The target was a DUF4258 domain-containing protein from Cyanophyceae, possibly a single domain of it.

Target sequence: MTQHLSDYQNRSIRLSKERLAHILEHPEMVELASQIAKVLQEPQVVRQSSSDRRVQLYYCYYEQSMVGAKWLCVVVKHLPDDALIITAYLTDKIKQGVDLWQNQ

Starting nanobody (the binder, numbered sequentially along the chain): QVQLQESGGGLVQPGGSLRLSCIASGRIDDDYYVGWFRQVPGKERTFVSGILLSNDKTYYVNSVKGRFTISRDRAKNTVYLQMNSLKPEDTAVYYCAALDLDTVDLYWGQGTQVTVSS

Computed backbone of the complex, before any changes:
């Protein structure tokens, strides 16, 4: 029922089938679901959420999505011995927060 | 590898009913999410309904709740969309999509036209 994906620091990140099904209720995400793994492995920006320090936001920019040029954001909650994807979505801008990673 | 074939579209009067079928050529088992989407020419594709095959949990866009029912027949490897009380705004090409939740491979059907017109 649960996938384990690797991020850019080789941390194991869980994605449940229920979370993936929820993400897929947004039609623009259906064609980008396969990119969630790539966003985790090769993010362009990673930011710590200002509202929850355990939450990190992984971003990659996609010039040609179903809804035009957008950032794909994968929201990950990191716990002491676990990490899980909360959601993923397309957005026009990166949320404010502390930069943890930036790839040129 | 999964290939999807939609059928059951057609022309129907307002208030009428249609049942769409999405038949898979490869086995779709409990590790799949199957959804129905629709597209009006010149507009973006939009979500209609989905079903998580592991537990048969169903999802609907608000505009079709109470009118549309998604279901599946495991033996026939088929997902259905029963569309009742059809309205002109339901006119679209309807697509079936299947996502393998283990591999994240996405498969689309070719689409079937639904036209609701007096």
């Amino acid at each position: 029922m649960t996938q384990h994906l690797s991020d850019y620091q080789n941390r194991s990140i869980r994605l449940s089938k229920e979370r993936l099904a929820h993400i897929l209720e947004h039609p623009e995400m259906v064609e980008l679901a396969s990119q969630i793994a790539k966003v985790l492995q090769e993010p362009q920006v990673v930011r710590q959420s200002s509202s929850d320090r355990r939450v990190q936001l992984y971003y990659c920019y996609y010039e040609q999505s179903m809804v035009g040029a957008k950032w794909l954001c994968v929201v990950v909650k990191h716990l002491p011995d676990d990490a899980l994807i909360i959601t993923a979505y397309l957005t026009d801008k990166i949320k404010q927060g502390v930069d943890l990673w930036q790839n040129q | 590898q999964v290939q999807l074939q939609e059928s059951g579209g057609g022309l129907v009067q307002p208030g009428g009913s249609l049942r769409l079928s999405c038949i898979a050529s490869g086995r779709i088992d409990d590790d799949y999410y199957v959804g129905w989407f629709r597209q009006v020419p010149g507009k973006e594709r939009t979500f209609v309904s989905g079903i998580l095959l592991s537990n048969d949990k169903t999802y609907y866009v608000n505009s079709v709740k109470g009118r549309f029912t998604i279901s599946r027949d495991r033996a026939k490897n088929t997902v259905y969309l029963q569309m009742n009380s059809l309205k002109p705004e339901d006119t679209a090409v309807y697509y079936c999509a299947a996502l393998d939740l283990d591999t994240v491979d996405l498969y689309w059907g070719q689409g079937t036209q639904v036209t609701v017109s007096s």

All structures and binding outcomes below were computational predictions, and none was tested by experiment.

## Mutant 1

The edit p.Asp102Ser fell in CDR3 of the starting binder, which could not be placed reliably on the target. It made for an essentially unchanged binder in the prediction. Ser102 only grazed target Gln3, so removing the charge apparently supplied no anchor. The starting design remained the baseline.

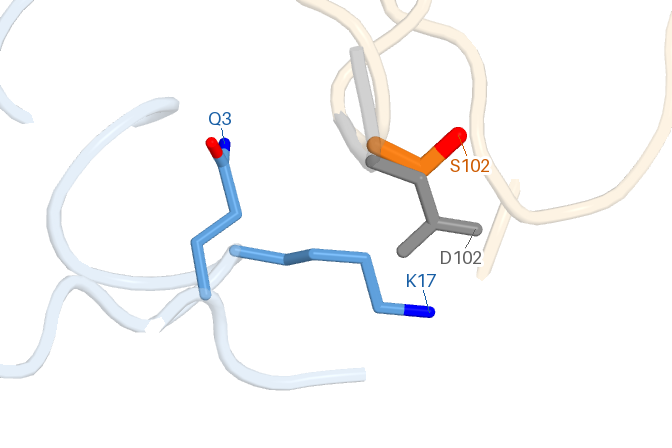
The edit p.Asp102Ser near target Gln3 and Lys17, with the old side chain gray, the new one orange and target residues blue. Here and below, any dashes link polar atoms that lie close in one sampled model; the text follows the consensus of the predictions, so the two can differ.

## Mutant 2

The edits p.Val104Leu and p.Leu106Ser altered two CDR3 residues with no defined contacts. Predicted binding improved greatly, and the pair formed the new baseline. Leu104 lay against target Ala33 and Ser34, while Ser106 met target Val30 and hydrogen-bonded to its backbone. A longer hydrophobic side chain beside a small polar one may have suited this helical surface, although their contributions were not separated.

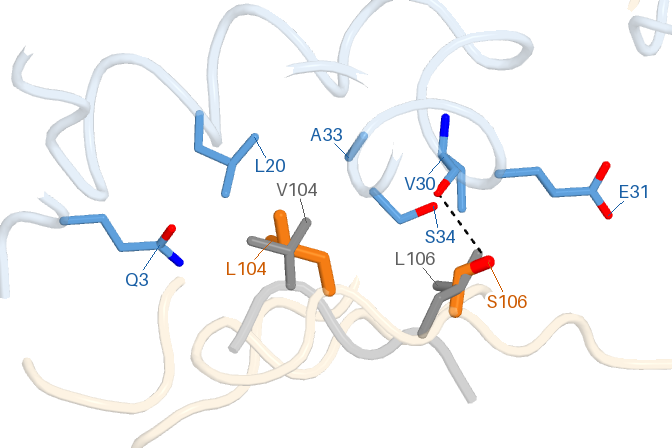
The edits p.Val104Leu and p.Leu106Ser with target Val30, Ala33 and Ser34.

## Mutant 3

The edits p.Tyr33Gln and p.Leu104Thr replaced a CDR1 tyrosine resting on target Ala21 and Leu24 and the leucine contacting target Ala33 and Ser34. This mutant was predicted to bind far more loosely and was discarded. No reliable complex emerged, plausibly because two largely nonpolar contacts had become smaller and more polar at once.

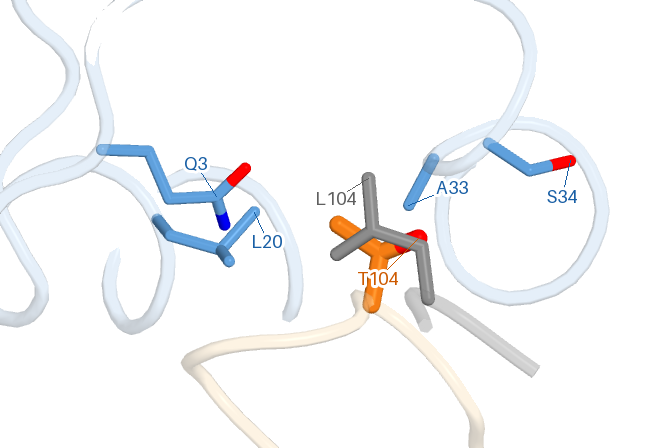
The edit p.Leu104Thr with target Leu20, Ala33 and Ser34.

## Mutant 4

In CDR2, p.Asn55Phe and p.Tyr59Asn replaced a residue that brushed target Glu18 and one that lay against target Ala21 and His22. The modelled interaction was roughly preserved, and the baseline was kept. Phe55 stayed peripheral, Asn59 hydrogen-bonded to target Glu25, and binder Leu99 lost contact with target Leu20 and Ala33. The new bond may have offset the lost packing.

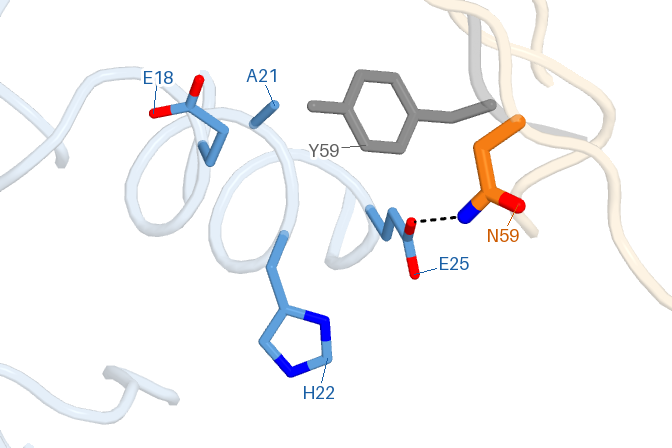
The edit p.Tyr59Asn with target Ala21, His22 and Glu25.

## Mutant 5

The edits p.Ser54Glu and p.Ser106Met replaced a CDR2 serine at the fringe of target Lys17 and the serine bonded to the backbone of target Val30. The pair appeared strongly detrimental to predicted binding and was dropped. The binder no longer had a dependable placement. Methionine lacked the hydroxyl for that bond, and either longer side chain could have crowded the interface.

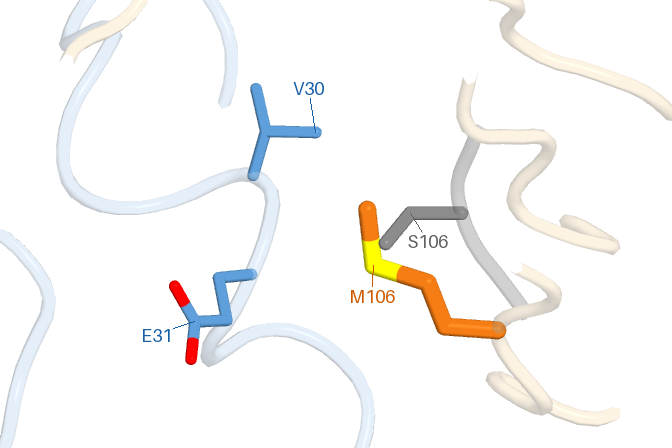
The edit p.Ser106Met with target Val30 and Glu31.

## Mutant 6

The edits p.Tyr33Ala and p.Asp102Asn removed the ring covering target Ala21 and Leu24 and neutralized a residue in faint contact with target Gln3. They made for a far worse binder in the model and were not retained. No binding arrangement was credible. As in mutant 3, loss of the Tyr33 ring was a likely contributor, but it was not tested alone.

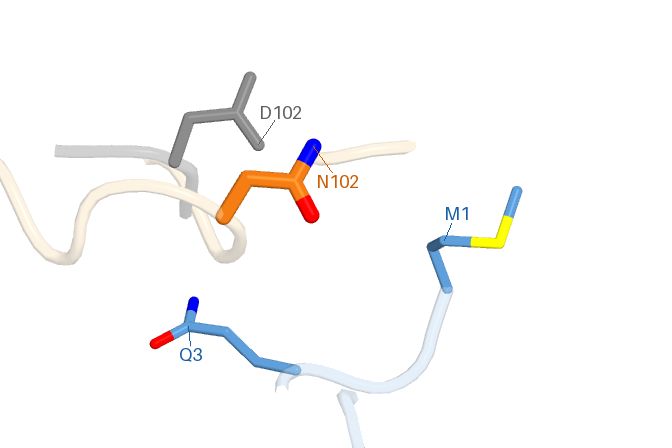
The edit p.Asp102Asn with target Met1 and Gln3.

## Mutant 7

The edit p.Leu52Tyr, at a CDR2 residue touching target Lys17 and Ala21, was combined with p.Asp102Ser, marginally near target Gln3. Computed binding improved, and both edits entered the baseline.

Tyr52 kept the packing and hydrogen-bonded to the backbone of both target residues, while Ser102 made no lasting contact. Binder Ser54 and Tyr59 gained hydrogen bonds to target Lys17 and Glu18, respectively, although losses included the salt bridge from binder Asp31 to target Lys17. The added bonds along this helix probably explained the gain, without excluding a role for Ser102.

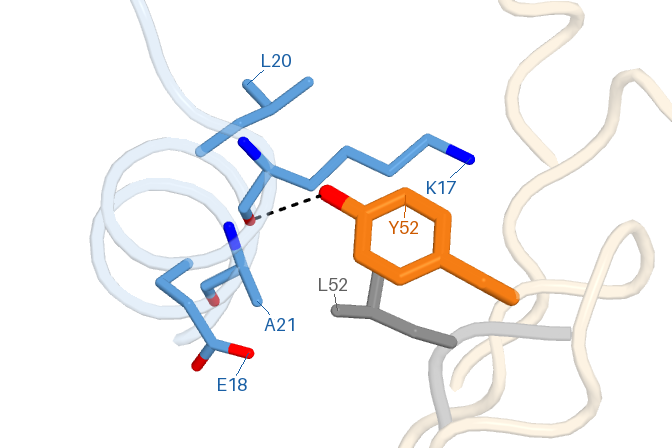
The edit p.Leu52Tyr with target Lys17, Glu18 and Ala21.

## Mutant 8

The edits p.Ser54Tyr and p.Ser106Ala replaced serines that hydrogen-bonded to target Lys17 and rested against target Val30, respectively. The mutant was expected to bind much more loosely and was set aside. Ala106 still reached Val30, but Tyr54 only skimmed Lys17. The lost hydrogen bond may have mattered, and a new salt bridge from binder Lys57 to target Glu18 did not compensate.

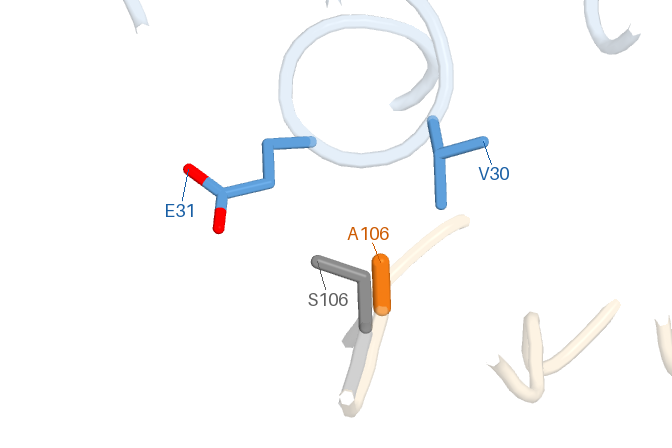
The edit p.Ser106Ala with target Val30 and Glu31.

## Mutant 9

The edit p.Leu99Ser shortened a CDR3 side chain contacting target Leu24 and Ala33. The predicted interaction was weakened, so the baseline stood. Ser99 scarcely reached target Leu24 and Val30, and binder Tyr52 lost both backbone hydrogen bonds, though salt bridges formed elsewhere. Serine was probably too small and polar for this hydrophobic patch.

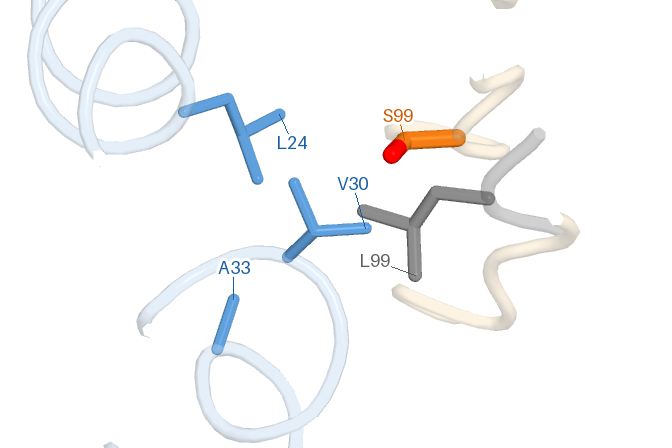
The edit p.Leu99Ser with target Leu24, Val30 and Ala33.

## Mutant 10

The edit p.Leu99Ile exchanged the same leucine, against target Leu24 and Ala33, for its isomer. It appeared detrimental to modelled binding and was not kept. Ile99 retained Leu24 but met target Val30 instead of Ala33. Despite gains at binder Leu104 and Ser106, binder Trp108 lost contact with target Met66. Together with mutant 9, this suggested that leucine's shape mattered as well as its hydrophobicity.

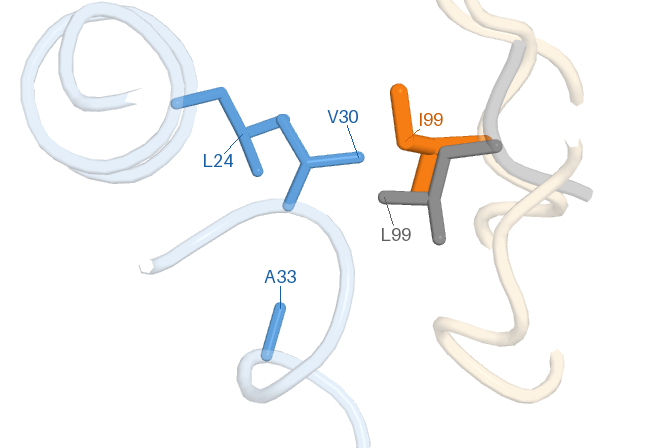
The edit p.Leu99Ile with target Leu24, Val30 and Ala33.

## Mutant 11

The edits p.Tyr52Asn and p.Tyr59Asp replaced the tyrosine bonded to the backbone of target Lys17 and Ala21 and the one bonded to target Glu18. They made for a far worse predicted binder and were rejected. The complex could not be modelled with confidence. Both rings had covered the helix, and Asp59 may also have been repelled by Glu18.

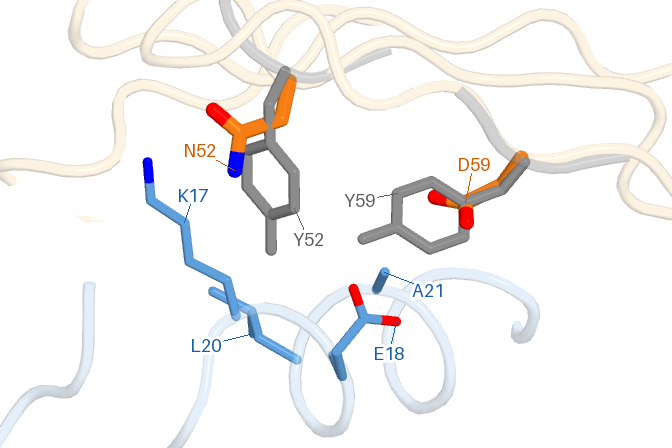
The edits p.Tyr52Asn and p.Tyr59Asp, overlaid on the baseline pose, with target Lys17, Glu18 and Ala21.

## Mutant 12

The edit p.Ala97Val enlarged a residue at the base of CDR3 that lightly touched target Val30. Predicted binding worsened, and alanine was retained. Val97 pressed against Val30 and binder Phe37 reached target Glu25, while binder Arg45 and Trp108 lost target Met66. The added bulk may have shifted the binder, but the contacts offered no clear explanation.

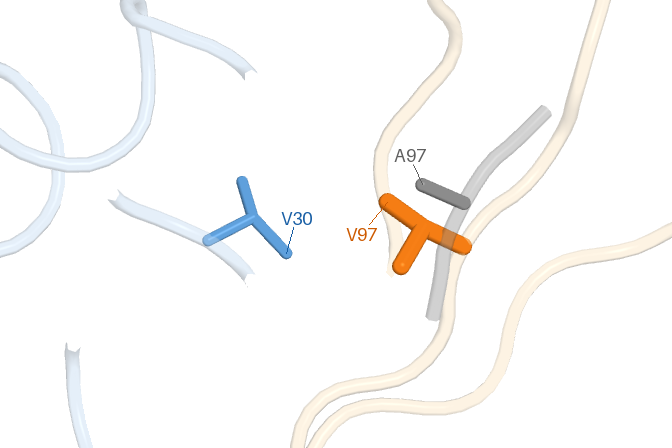
The edit p.Ala97Val with target Val30.

## Mutant 13

The edits p.Tyr52Gln and p.Lys57His replaced the ring bonded to target Lys17 and Ala21 and a CDR2 lysine just within reach of target Glu18. The mutant was computed to bind far more loosely and was discarded. Its placement became uncertain. Glutamine could form hydrogen bonds but presumably lacked the ring's packing surface, and histidine would have carried less charge near Glu18.

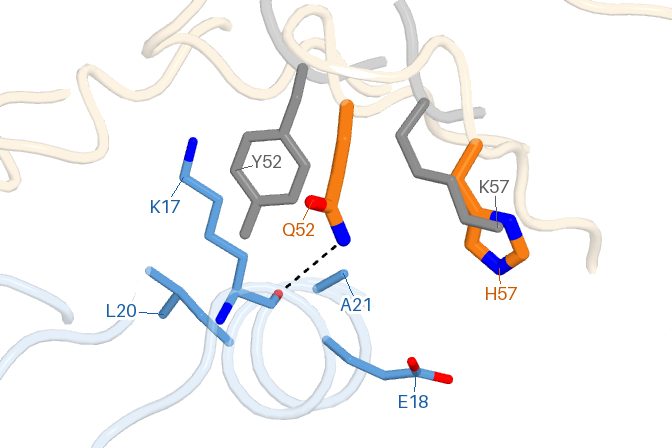
The edits p.Tyr52Gln and p.Lys57His with target Lys17, Glu18 and Ala21.

## Mutant 14

The edits p.Tyr52Phe and p.Ala97Asp removed the hydroxyl from the ring at target Lys17 and Ala21 and charged a position bordering target Val30. The modelled interaction was greatly weakened, and the baseline was kept. No trustworthy pose remained. Lost backbone bonding or a carboxylate beside a hydrophobic residue could each have been responsible.

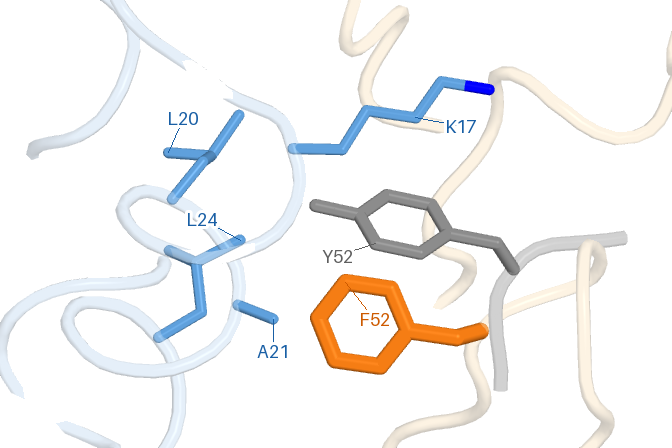
The edit p.Tyr52Phe with target Lys17, Leu20 and Ala21.

## Mutant 15

The edits p.Tyr52Trp and p.Leu101Ile changed the tyrosine at target Lys17 and Ala21 and a CDR3 leucine that grazed target Gln3 and Leu20. They appeared detrimental to predicted binding and were dropped. Trp52 kept the Lys17 backbone bond but traded Ala21 for Leu20, Ile101 met target Met1, and binder Trp108 lost target Met66. The larger ring may have fitted less well, although it was not tested alone.

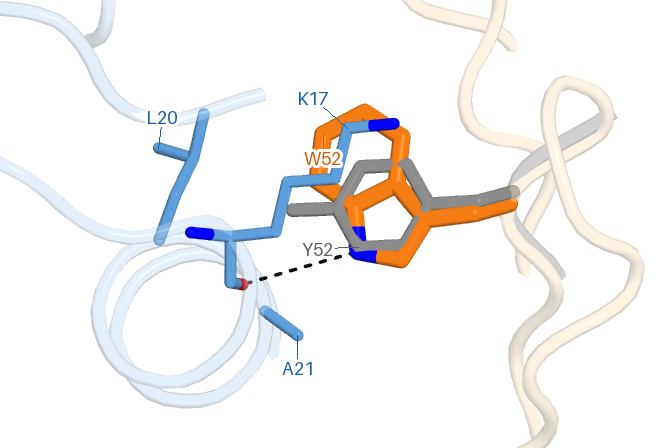
The edit p.Tyr52Trp with target Lys17, Leu20 and Ala21.

## Mutant 16

The single edit p.Tyr52Arg replaced the ring lying along target Lys17 and Ala21. It made for a much worse binder in the prediction and was not retained. The model found no convincing complex. A flexible, positive side chain probably reproduced the ring's packing poorly and may have been repelled by Lys17.

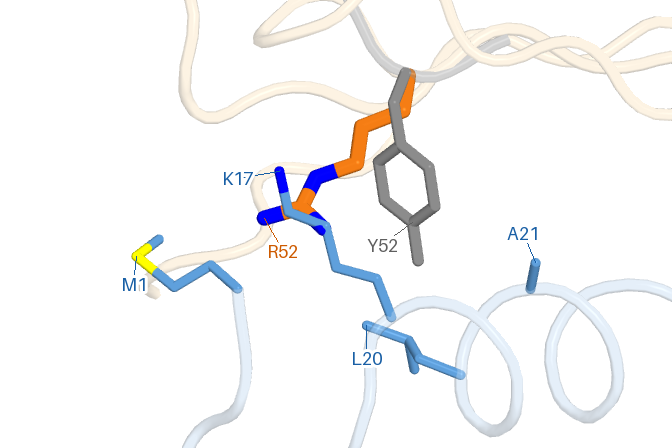
The edit p.Tyr52Arg, overlaid on the baseline pose, with target Lys17, Leu20 and Ala21.

## Mutant 17

The edit p.Leu101Tyr replaced the leucine in slight contact with target Gln3 and Leu20. Predicted binding improved, and this mutant became the baseline.

Tyr101 hydrogen-bonded to the backbone of target Gln3, Leu15 and Lys17 and nestled against Gln3, Ser16, Lys17 and Leu20. Its reach and hydroxyl apparently let it engage a junction of strands and helix that leucine had left underused. Binder Tyr33 and Leu104 also gained contacts. The improvement came despite loss of the target Met66 contacts and the bond from binder Tyr52 to target Ala21.

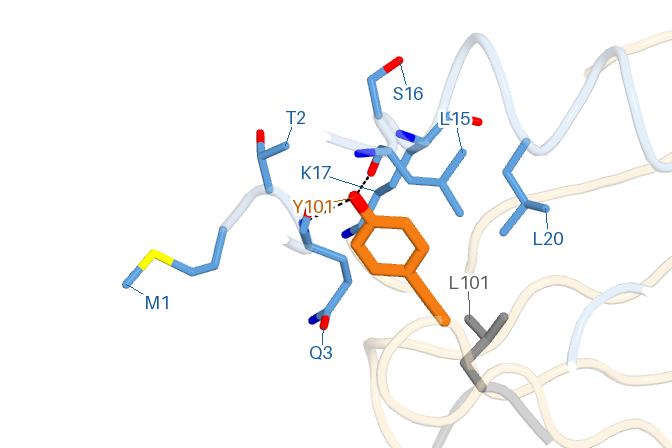
The edit p.Leu101Tyr with target Gln3, Leu15, Ser16, Lys17 and Leu20.

## Mutant 18

The edits p.Tyr52Leu and p.Leu104Ile restored the original residue at target Lys17 and Ala21 and reshaped the side chain touching target Leu15, Ala33 and Ser34. The mutant was predicted to bind more loosely and was discarded. Leu52 still lay against the helix without a backbone bond, and Ile104 no longer reached Leu15. Binder Ser54 and Tyr59 lost the hydrogen bonds gained in mutant 7, suggesting that Tyr52 had supported them.

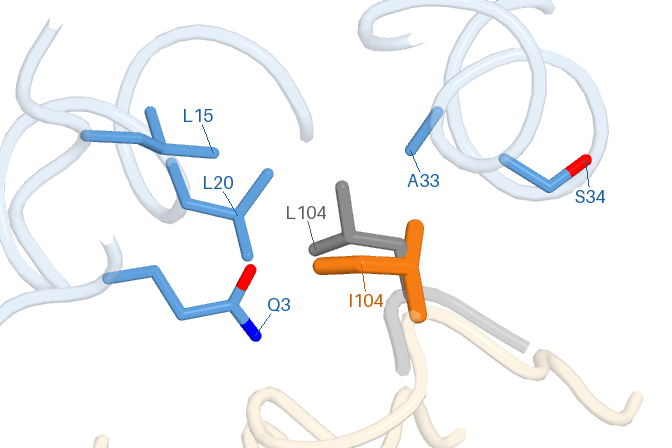
The edit p.Leu104Ile with target Leu15, Ala33 and Ser34.

## Resulting design

Mutant 17 was the best overall, carrying p.Leu52Tyr, p.Leu101Tyr, p.Asp102Ser, p.Val104Leu and p.Leu106Ser. It was predicted to bind far better than the starting design, with a confidently modelled interface.

Final sequence: QVQLQESGGGLVQPGGSLRLSCIASGRIDDDYYVGWFRQVPGKERTFVSGIYLSNDKTYYVNSVKGRFTISRDRAKNTVYLQMNSLKPEDTAVYYCAALDYSTLDSYWGQGTQVTVSS

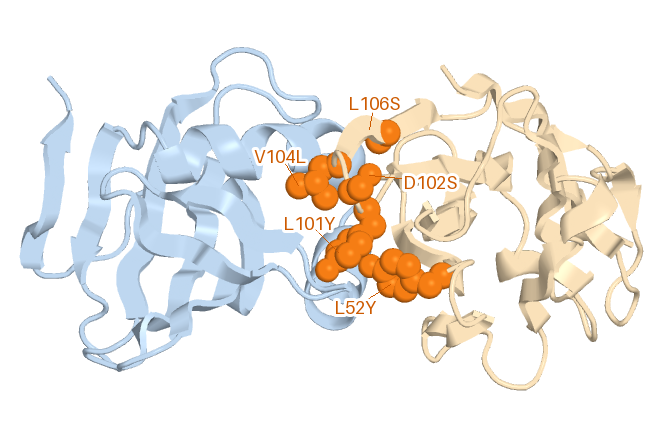
The final complex, with the target pale blue, the binder pale orange and side chains differing from the start as orange spheres.

The predictions favored tyrosines that combined packing with backbone hydrogen bonds around target Lys17, at binder positions 52 and 101. Binder Ser54 and Tyr59 added bonds to target Lys17 and Glu18, although the latter position had tolerated asparagine in an earlier design. The hydrophobic surface was best served by binder Tyr33 over target Ala21 and Leu24, Leu99 against target Leu24, and Leu104 against target Leu15, Ala33 and Ser34. Near target Val30, small residues were favored, namely binder Ala97 and the backbone-bonding Ser106. Binder framework residues Phe37, Arg45, Phe47 and Trp108, never varied, completed the interface over target Glu25, Pro27, Val30 and Glu31.

Single edits argued against arginine at binder position 52, serine or isoleucine at 99, and valine at 97. Paired edits suggested, less firmly, avoiding other replacements for Tyr52, removal of the Tyr33 ring, larger residues at 54 or 106, β-branched residues at 104, and aspartate at 59 or 97.